# Mutational analysis of an antibody Fv against Immunity protein 8

The target is Immunity protein 8 from Ruminococcus, or possibly one domain of it.

Target sequence: MDVILPFSFEEIDLGSGRLMFYMNSCDEDSSLLAHIEYPDNFDIMVEHHDEKIFTATLYWGIMDHCPPVAVFRAGDIALLKKALSECIKRAEREVEEKRFSYYGKLWDTDYIEVK

Starting Fv, with each chain numbered sequentially: VH: EVQLVESGGGLIQPGGSLRLSCAASGLTIDEDPMSWVRQAPGKGLEWVSVITAKGNTYYADSVKGRFTISRDNSKNTLYLQMNSLRAEDTAVYYCARKDEDDVSWGQGTLVTVSS VL: DIQMTQSPSSLSASVGDRVTITCQASQDIFTVLNWYQQKPGKAPKLLIYDATSLHTGVPSRFSGSGSGTDFTFTISSLQPEDIATYYCQQDLSPKQTFGQGTRLEIK

A model of the two together, with the target as the first chain:
Amino acid sequence: MDVILPFSFEEIDLGSGRLMFYMNSCDEDSSLLAHIEYPDNFDIMVEHHDEKIFTATLYWGIMDHCPPVAVFRAGDIALLKKALSECIKRAEREVEEKRFSYYGKLWDTDYIEVK
Amino acid sequence: EVQLVESGGGLIQPGGSLRLSCAASGLTIDEDPMSWVRQAPGKGLEWVSVITAKGNTYYADSVKGRFTISRDNSKNTLYLQMNSLRAEDTAVYYCARKDEDDVSWGQGTLVTVSS
Amino acid sequence: DIQMTQSPSSLSASVGDRVTITCQASQDIFTVLNWYQQKPGKAPKLLIYDATSLHTGVPSRFSGSGSGTDFTFTISSLQPEDIATYYCQQDLSPKQTFGQGTRLEIK
């Protein structure tokens, strides 16, 4: 069964982000919905995990070797746009701080349930 | 002035256990990641374990399941519990703390695992 | 895990020589790389962090360069007190792997 997102990624204000790919609908088994690239090696991955569970995840560095910086969880598709917007605000804050060393500061993942 | 002082090393038989301590002064051990690094006699440096500011732990594959990193914030002390010790665990063990632009090292404590 | 490969394993040079040591990461680590000096019987000492930034109090004859996977550590004019083993280390990931080290001797 296909799931149609209640928004288009093309309409989202990404700030300094660049939309690398996206899809505005998915089936129950689809996992990656969007990838947004940010300056200074930050990335947002928008993912579908379960029938009704979505995440917008901010990464720094290499996803296979670095823990996520923050995970914004939407327990309902209607909350996904809000989760993404909050994740984008976090990404812009990290980019604006312009830290040259991220030694251990980003190794502790913030888990946020969006309501 | 920052000081890190390791203790608890010694001679132990294979299969034995030891707990290393790293007493810190001049810094607070839960503000930045704290690491254990070891060096076998005549060999190079090997990263062993880290505990993050929020308490997340990571281990080298060679020690995972046998070693446990922990800390006691009230004593400002880092620990390494080493179980099921093997001859290849013989090394000088250092604790280290790095922030953005500096690293503090202890003097090291020798662990010898021999029958 | 991110592997760090250091070259050469050992090096012999004369006072005043330019010394170069290289470090290669198995994956892109951007600039998140440190260089350490370790003298016999002592703890390591940080020389360079973030690939190129000289730690406070480190003599200017020491320098670092590179980004991505290939990094270089240079001593512009070797001094007798520079006899040591040198290590690179990435700390991009929590698993903060070291290179195998380069032992530097004076001829």

Nothing here has been assayed: all structures and all effects on binding are model predictions.

## 1. CDR-H3, CDR-L1 and CDR-L3

The first mutant combines heavy-chain p.Lys98Leu and p.Glu100Leu with light-chain p.Gln27Thr and p.Pro94Leu. In the starting design, the initial template, these residues respectively meet target Tyr103, graze Ser101, hydrogen-bond to His65 and rest against Pro67 and Trp107. Weaker binding is computed for this combination, so the template stands.

Heavy-chain Leu100 reaches target Ser101 and Tyr103, but Leu98 finds no stable partner. Light-chain Leu94 keeps the proline's neighbors, while the shorter Thr27 loses the hydrogen bond, which may contribute to the decline.

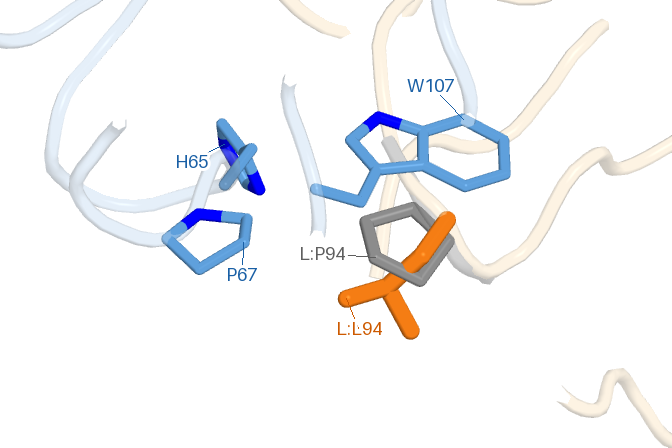
Light-chain p.Pro94Leu near target His65, Pro67 and Trp107, with the old side chain gray, the new one orange and target residues blue. The close-ups each come from a single predicted structure, whose polar contacts are dashed; the text goes by what most predictions agree on, which may be fewer bonds.

## 2. CDR-H1 and CDR-L3

Heavy-chain p.Asp32Glu lengthens the acid paired with target Lys105, and light-chain p.Ser93Arg replaces a small residue beside target His65. In the template, these mutations seem unfavorable to predicted binding.

The Lys105 salt bridge survives, and light-chain Arg93 engages target Trp60, Asp64 and Cys66. However, the Fv shifts, and light-chain Ile2 and Gln27 lose their contact and hydrogen bond, respectively, with target His65. Accommodating arginine may cost more than it returns.

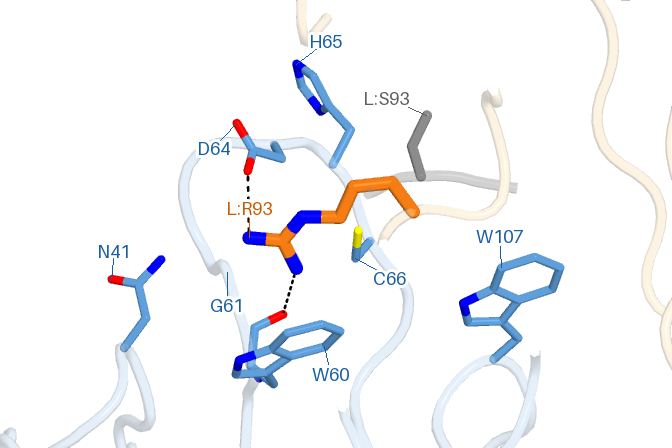
Light-chain p.Ser93Arg near target Trp60, Asp64, His65 and Cys66.

## 3. CDR-H2 and CDR-L1

Heavy-chain p.Lys54Tyr replaces a lysine that contacts target Asp108 and forms a salt bridge with Asp110. Light-chain p.Phe30Ile alters a residue lying against target Asn41 and Gly61. Our calculations indicate that the pair favors complex formation, and it becomes the template.

Heavy-chain Tyr54 lies along both aspartates and hydrogen-bonds to Asp110, while light-chain Ile30 adds target Ile62 to its contacts. Broader packing at either site could explain the gain.

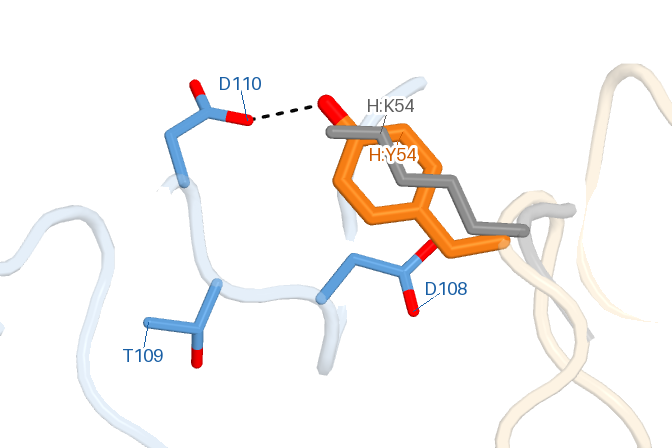
Heavy-chain p.Lys54Tyr beside target Asp108, Thr109 and Asp110.

## 4. CDR-H3 and CDR-L3

Heavy-chain p.Asp101Thr changes a residue with no persistent target contact, and light-chain p.Asp91Met changes one beside target Trp107. Bearing these substitutions, the Fv is predicted to bind more strongly, and both are carried forward.

The contacts at both positions are unchanged and do not explain the result. Plausibly, neutral side chains are cheaper than carboxylates to strip of water near an aromatic surface.

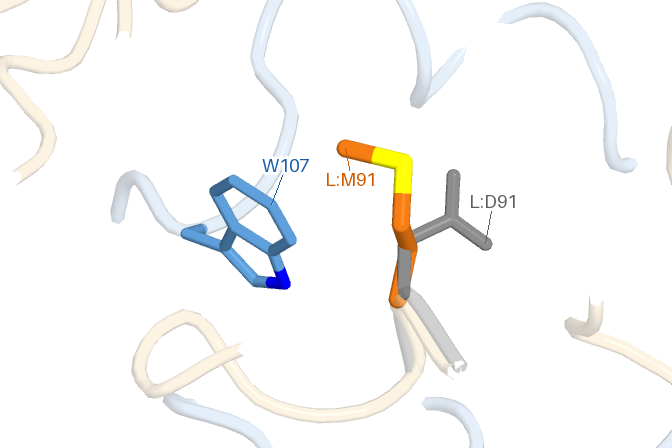
Light-chain p.Asp91Met beside target Trp107.

## 5. CDR-H2 and CDR-H3

Heavy-chain p.Ala53Asn and p.Glu100Leu affect an alanine whose backbone bonds to target Asp108 and a glutamate that skims target Phe100. The computed result is weaker binding.

Heavy-chain Asn53 keeps the backbone bond and Leu100 meets target Tyr103, but heavy-chain Pro33 loses target Leu106. As in mutant 1, a new contact from Leu100 accompanies a decline, although the mutation is never isolated.

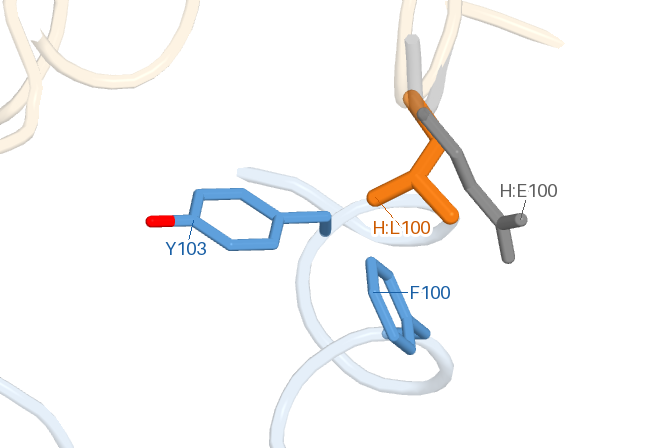
Heavy-chain p.Glu100Leu near target Phe100 and Tyr103.

## 6. CDR-H2 and CDR-L3

Heavy-chain p.Tyr54His replaces the ring contacting target Lys105, Asp108 and Asp110, while light-chain p.Pro94Asp replaces the proline against target Pro67 and Trp107. The pair appears strongly unfavorable to predicted binding.

The model cannot place this mutant reliably, so any explanation is tentative. Histidine may fall short of target Asp110, and aspartate would bring charge to a nonpolar patch.

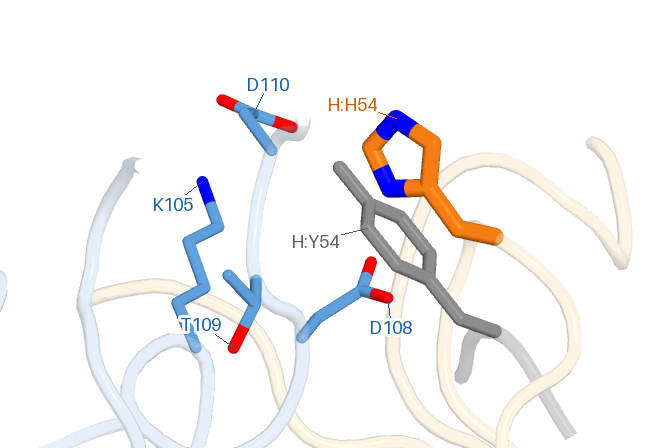
Heavy-chain p.Tyr54His with target Lys105, Asp108, Thr109 and Asp110.

## 7. Aliphatic residues in CDR-H2 and CDR-L3

The same tyrosine and proline, with the same target partners, now undergo heavy-chain p.Tyr54Leu and light-chain p.Pro94Ile. Our calculations indicate that this greatly disfavors complex formation.

Heavy-chain Leu54 retains target Asp108 but cannot hydrogen-bond to Asp110. Light-chain Ile94 retains target Trp107 but loses Pro67. Hydrophobicity alone seems insufficient, and proline may also help to shape CDR-L3.

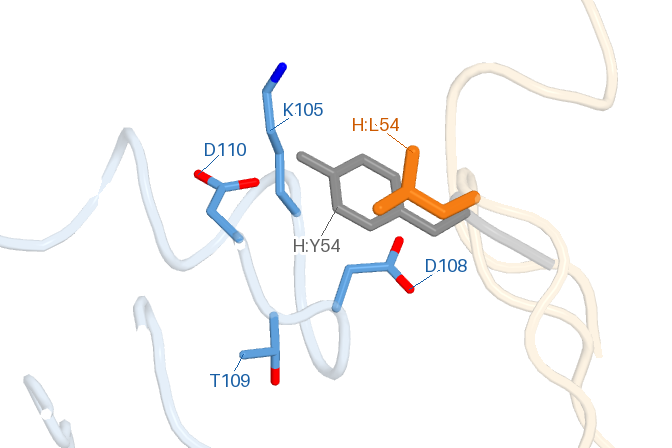
Heavy-chain p.Tyr54Leu with target Lys105, Asp108, Thr109 and Asp110.

## 8. CDR-H2, CDR-H3 and CDR-L1

This mutant carries heavy-chain p.Ala53Pro, p.Lys98Leu and p.Asp99Tyr, with light-chain p.Ile30Leu. In the template, heavy-chain Ala53 bonds through its backbone to target Asp108, Lys98 contacts target Leu106, and Asp99 has no regular partner. Light-chain Ile30 meets target Asn41, Trp60, Gly61 and Ile62. With these substitutions, the Fv is expected to bind more strongly, and it becomes the template.

Heavy-chain Leu98 settles against target Tyr103 and Trp107, Tyr99 brushes Tyr103, and Pro53 gives up the backbone bond. Light-chain Leu30 keeps all its partners except Gly61. Elsewhere, heavy-chain Asp32 pairs with target Lys105 again and Glu100 meets target Tyr102. A less charged CDR-H3 may suit these aromatic residues, though p.Lys98Leu made no lasting contact in mutant 1, so context seems to matter.

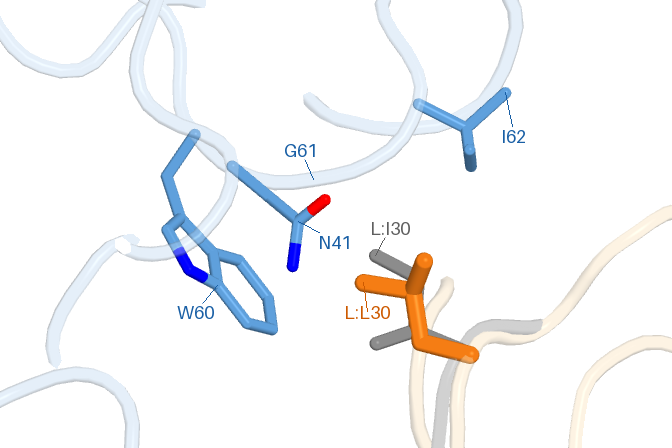
Light-chain p.Ile30Leu among target Asn41, Trp60, Gly61 and Ile62.

## 9. CDR-H1 and CDR-H2

Heavy-chain p.Asp32Lys reverses the charge facing target Lys105, and heavy-chain p.Pro53Ala reverts a residue only marginally touching target Asp108. Weaker binding is computed for the pair.

Heavy-chain Ala53 recovers its backbone bond, but the Lys105 salt bridge disappears and heavy-chain Leu98 leaves target Tyr103 and Trp107. Repulsion between the lysines is a plausible cause.

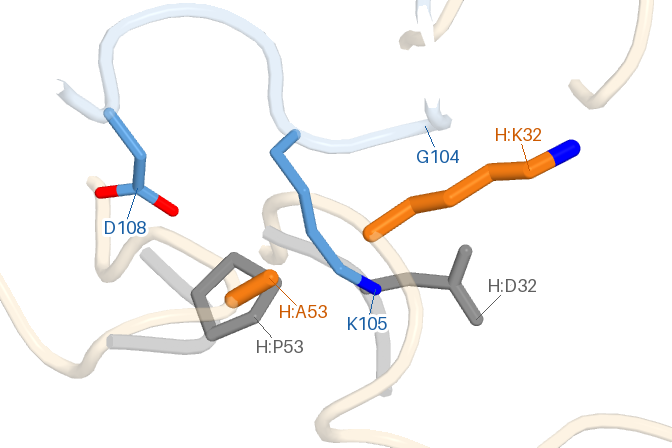
Heavy-chain p.Pro53Ala and p.Asp32Lys near target Gly104, Lys105 and Asp108.

## 10. CDR-H3 and CDR-L3

Heavy-chain p.Asp102Ser alters a residue at the fringe of target Tyr103, and light-chain p.Gln96Lys alters one against target Trp107. In the template, these mutations seem highly unfavorable to modelled binding.

Light-chain Lys96 still meets Trp107, but heavy-chain Ser102 has no stable contact and the Fv moves. The Lys105 salt bridge is lost, as is the contact of heavy-chain Leu98 with target Tyr103. A partly buried lysine charge may be responsible.

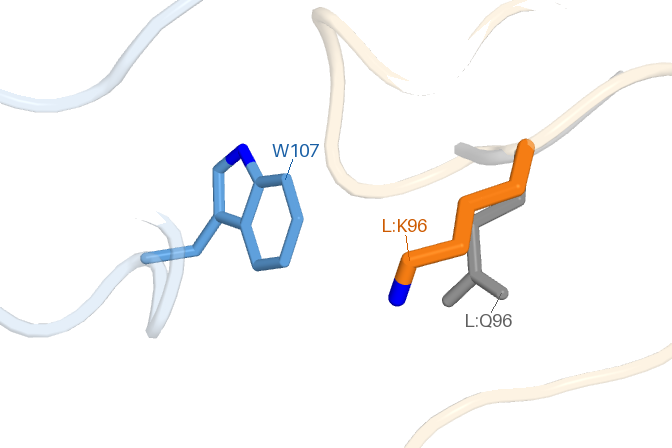
Light-chain p.Gln96Lys beside target Trp107.

## 11. CDR-H1 and the light-chain framework

Heavy-chain p.Asp32Arg replaces the partner of target Lys105, and light-chain p.Tyr49Gly removes a ring that grazes target Tyr103. Our calculations indicate that complex formation is strongly disfavored.

Neither new residue holds a target contact, and heavy-chain Leu98 and Glu100 lose their packing against the target's aromatic rings. Charge reversal may again be costly, and the missing tyrosine may have supported CDR-H3.

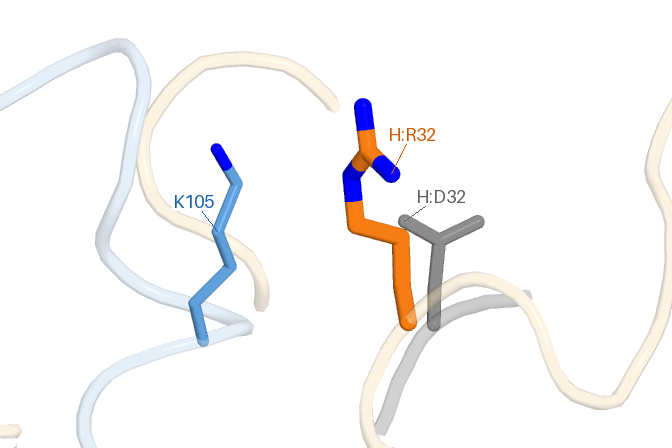
Heavy-chain p.Asp32Arg near target Lys105.

## 12. CDR-H2 and CDR-L3

Heavy-chain p.Tyr54Lys restores the original residue beside target Asp108 and Asp110, while light-chain p.Met91Val shortens a side chain now against target Tyr103. So substituted, the Fv is predicted to bind with about the same strength, and the template is retained.

Heavy-chain Lys54 re-forms its salt bridge with Asp110, and light-chain Val91 touches both Tyr103 and Trp107, although heavy-chain Thr101 and Val103 lose target contacts. Either both mutations are tolerated or their effects cancel.

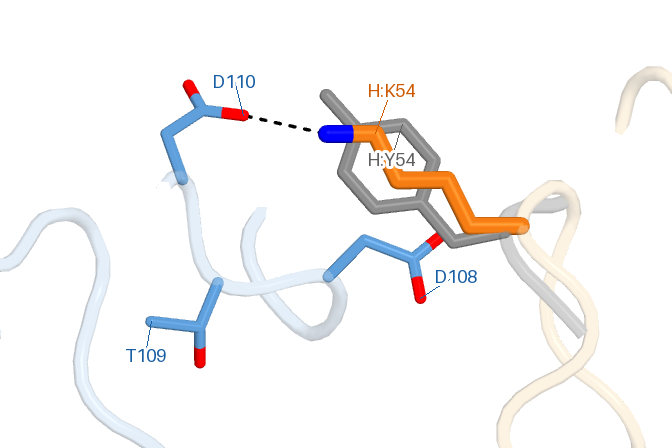
Heavy-chain p.Tyr54Lys beside target Asp108, Thr109 and Asp110.

## 13. Across the heavy-chain CDRs

Heavy-chain p.Pro33Ile, p.Pro53Arg, p.Leu98Ile and p.Thr101Tyr are combined. The old residues respectively contact target Gly104 and Trp107, skim Asp108, meet Tyr103 and Trp107, and touch Tyr102 while forming a backbone bond to Tyr103. The computed outcome is weaker binding.

Heavy-chain Ile33 preserves its contacts, Arg53 bonds to target Asp108 through its backbone, and Tyr101 spreads over target Ser101 to Tyr103. However, heavy-chain Ile98 loses Trp107, and both the Tyr103 backbone bond and the Lys105 salt bridge disappear. Added bulk may disturb the fit.

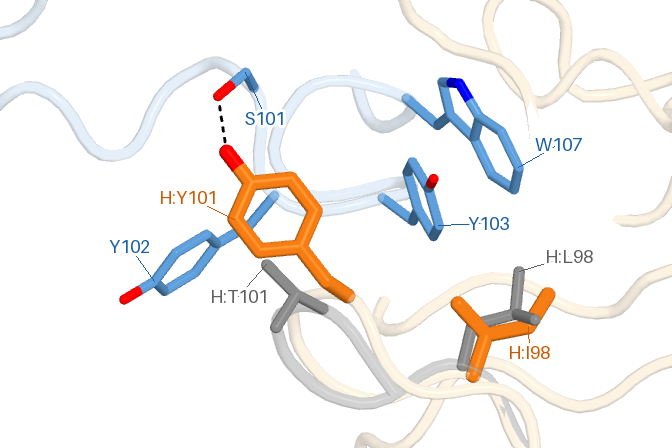
Heavy-chain p.Thr101Tyr and p.Leu98Ile near target Ser101, Tyr102, Tyr103 and Trp107.

## 14. CDR-H2, CDR-H3 and CDR-L1

Heavy-chain p.Thr52Lys and p.Val103Leu accompany light-chain p.Gln27Tyr and p.Asp28Tyr. The old residues respectively hydrogen-bond to target Asp108, touch Tyr103, hydrogen-bond to His65 and touch Ile62. This set appears markedly unfavorable to predicted binding.

No trustworthy binding geometry emerges. Every replacement is larger, so crowding or lost hydrogen bonds are possible but unconfirmed causes.

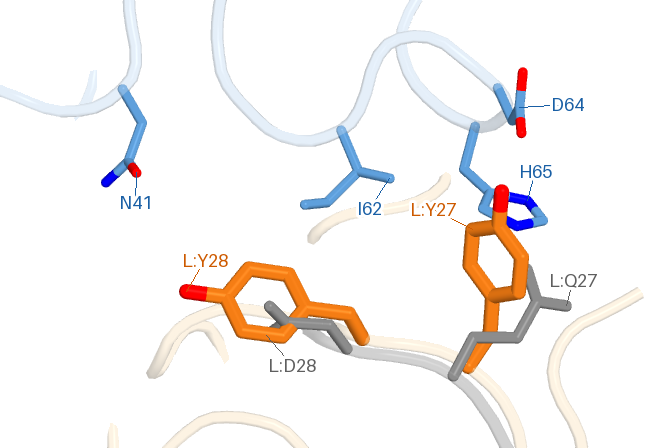
Light-chain p.Gln27Tyr and p.Asp28Tyr, superposed on the template's pose, near target Asn41, Ile62, Asp64 and His65.

## 15. CDR-H2 and CDR-H3

Heavy-chain p.Pro53Gln and p.Val103Ile change residues that lightly touch target Asp108 and rest against target Tyr103, respectively. Our calculations indicate that the pair is roughly neutral toward complex formation, and it is not adopted.

Heavy-chain Gln53 gains a backbone bond to Asp108 as Thr52 loses its packing there, perhaps an even exchange. Heavy-chain Ile103 preserves the valine's contact.

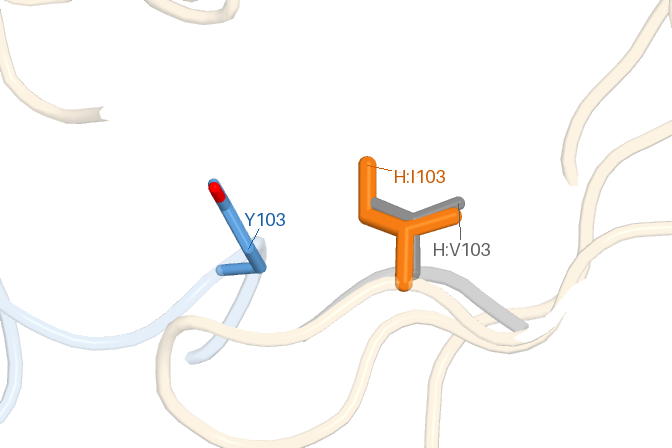
Heavy-chain p.Val103Ile beside target Tyr103.

## 16. Aliphatic residues in CDR-H2 and CDR-H3

Heavy-chain p.Pro53Leu again changes the proline near target Asp108, and heavy-chain p.Leu98Ile changes the leucine against target Tyr103 and Trp107. Bearing both, the Fv is expected to bind with essentially unchanged strength, so the template stays.

Heavy-chain Leu53 makes the backbone bond, and Ile98 keeps both aromatic partners. The Lys105 salt bridge and the backbone bond from heavy-chain Thr101 lapse, but light-chain Val32 and Asp50 engage target Tyr103, possibly compensating. The salt bridge thus appears dispensable here.

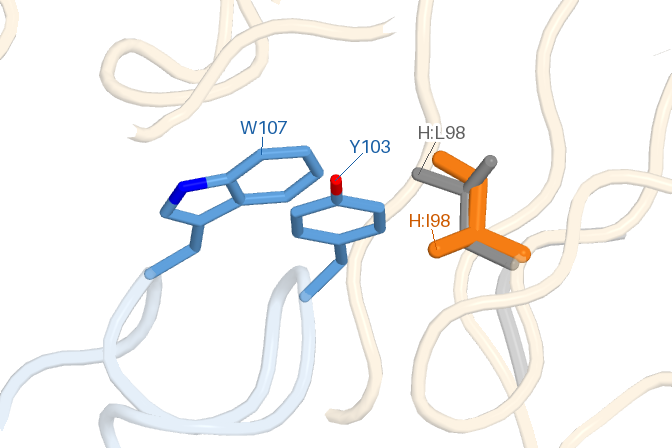
Heavy-chain p.Leu98Ile near target Tyr103 and Trp107.

## 17. Heavy-chain positions 50, 54, 100 and 101

The mutations are heavy-chain p.Val50Thr, p.Tyr54Phe, p.Glu100Asp and p.Thr101Phe. The valine grazes target Trp107, and the tyrosine contacts Asp108 and hydrogen-bonds to Asp110. The glutamate and threonine each touch target Tyr102 and form backbone bonds to Tyr103. Much weaker binding is computed.

Heavy-chain Thr50 changes little, but Phe54, lacking a hydroxyl, loses target Asp110. Heavy-chain Asp100 keeps only Tyr102, and Phe101 disengages. The loss of hydrogen bonds in both loops probably contributes.

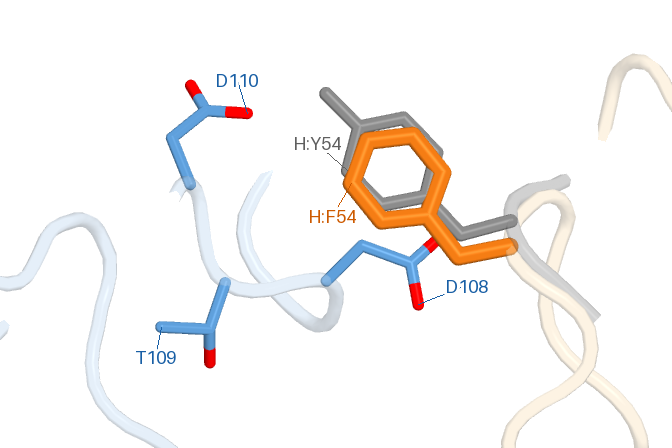
Heavy-chain p.Tyr54Phe beside target Asp108, Thr109 and Asp110.

## 18. Charged residues in CDR-H2 and CDR-H3

Heavy-chain p.Tyr54Arg replaces the partner of target Asp108 and Asp110, and heavy-chain p.Thr101Asp reverts the residue engaging target Tyr102 and Tyr103. In the template, the pair seems strongly unfavorable to predicted binding.

Heavy-chain Arg54 forms a salt bridge with Asp110, as lysine does in the near-neutral mutant 12, whereas Asp101 scarcely reaches Tyr103. Together with mutant 4, this points toward the aspartate, although arginine cannot be cleared.

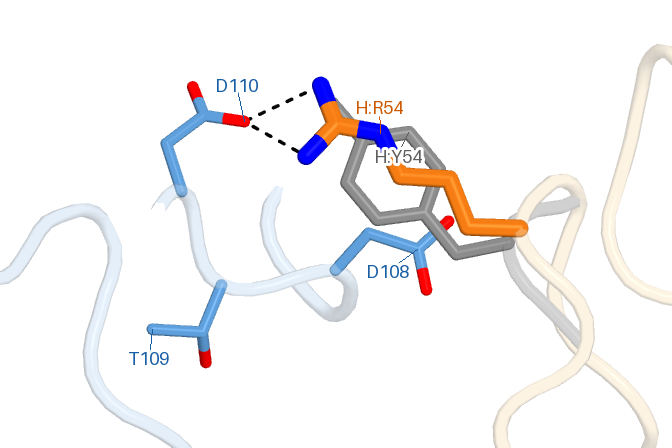
Heavy-chain p.Tyr54Arg beside target Asp108, Thr109 and Asp110.

## The resulting design

Mutant 8 is the best overall, with a confidently modelled interface and much stronger predicted binding than the starting Fv. It carries heavy-chain p.Ala53Pro, p.Lys54Tyr, p.Lys98Leu, p.Asp99Tyr and p.Asp101Thr, and light-chain p.Phe30Leu and p.Asp91Met.

Final sequence: VH: EVQLVESGGGLIQPGGSLRLSCAASGLTIDEDPMSWVRQAPGKGLEWVSVITPYGNTYYADSVKGRFTISRDNSKNTLYLQMNSLRAEDTAVYYCARLYETDVSWGQGTLVTVSS VL: DIQMTQSPSSLSASVGDRVTITCQASQDILTVLNWYQQKPGKAPKLLIYDATSLHTGVPSRFSGSGSGTDFTFTISSLQPEDIATYYCQQMLSPKQTFGQGTRLEIK

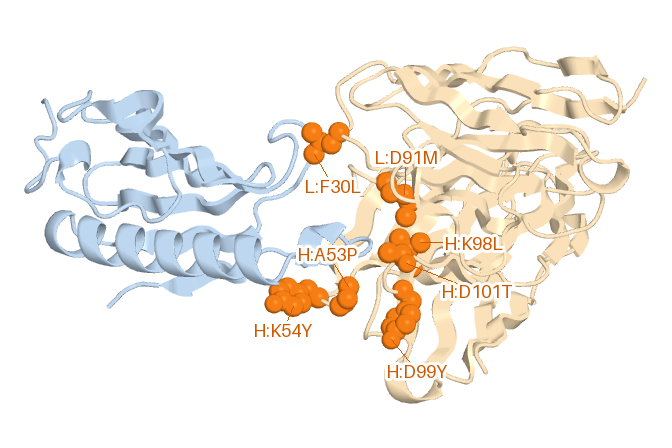
The final complex, with the target pale blue, the Fv pale orange and side chains differing from the start as orange spheres.

## What the target asks of a binder

No mutation is tested alone, so these preferences are inferences. Around target Tyr102, Tyr103 and Trp107, the predictions favor aliphatic side chains at heavy-chain 98 and 103 and light-chain 91, with heavy-chain Glu100 and a small, neutral Thr101 supplying backbone hydrogen bonds. At target Asp108 and Asp110, they favor heavy-chain Thr52 and Asn56 as hydrogen-bonding partners, and tyrosine, or perhaps lysine, at 54. Heavy-chain 53 tolerates several residues, while aspartate is preferred at heavy-chain 32, opposite target Lys105.

Along target Trp60 to Pro67, the favored design offers light-chain Leu30, Leu92 and Pro94 for nonpolar packing and Gln27 for a hydrogen bond to target His65. The predictions argue against positive charge at heavy-chain 32 or light-chain 93 and 96, aspartate or aromatic rings at heavy-chain 101, residues at heavy-chain 54 that cannot bond to target Asp110, and replacement of light-chain Pro94.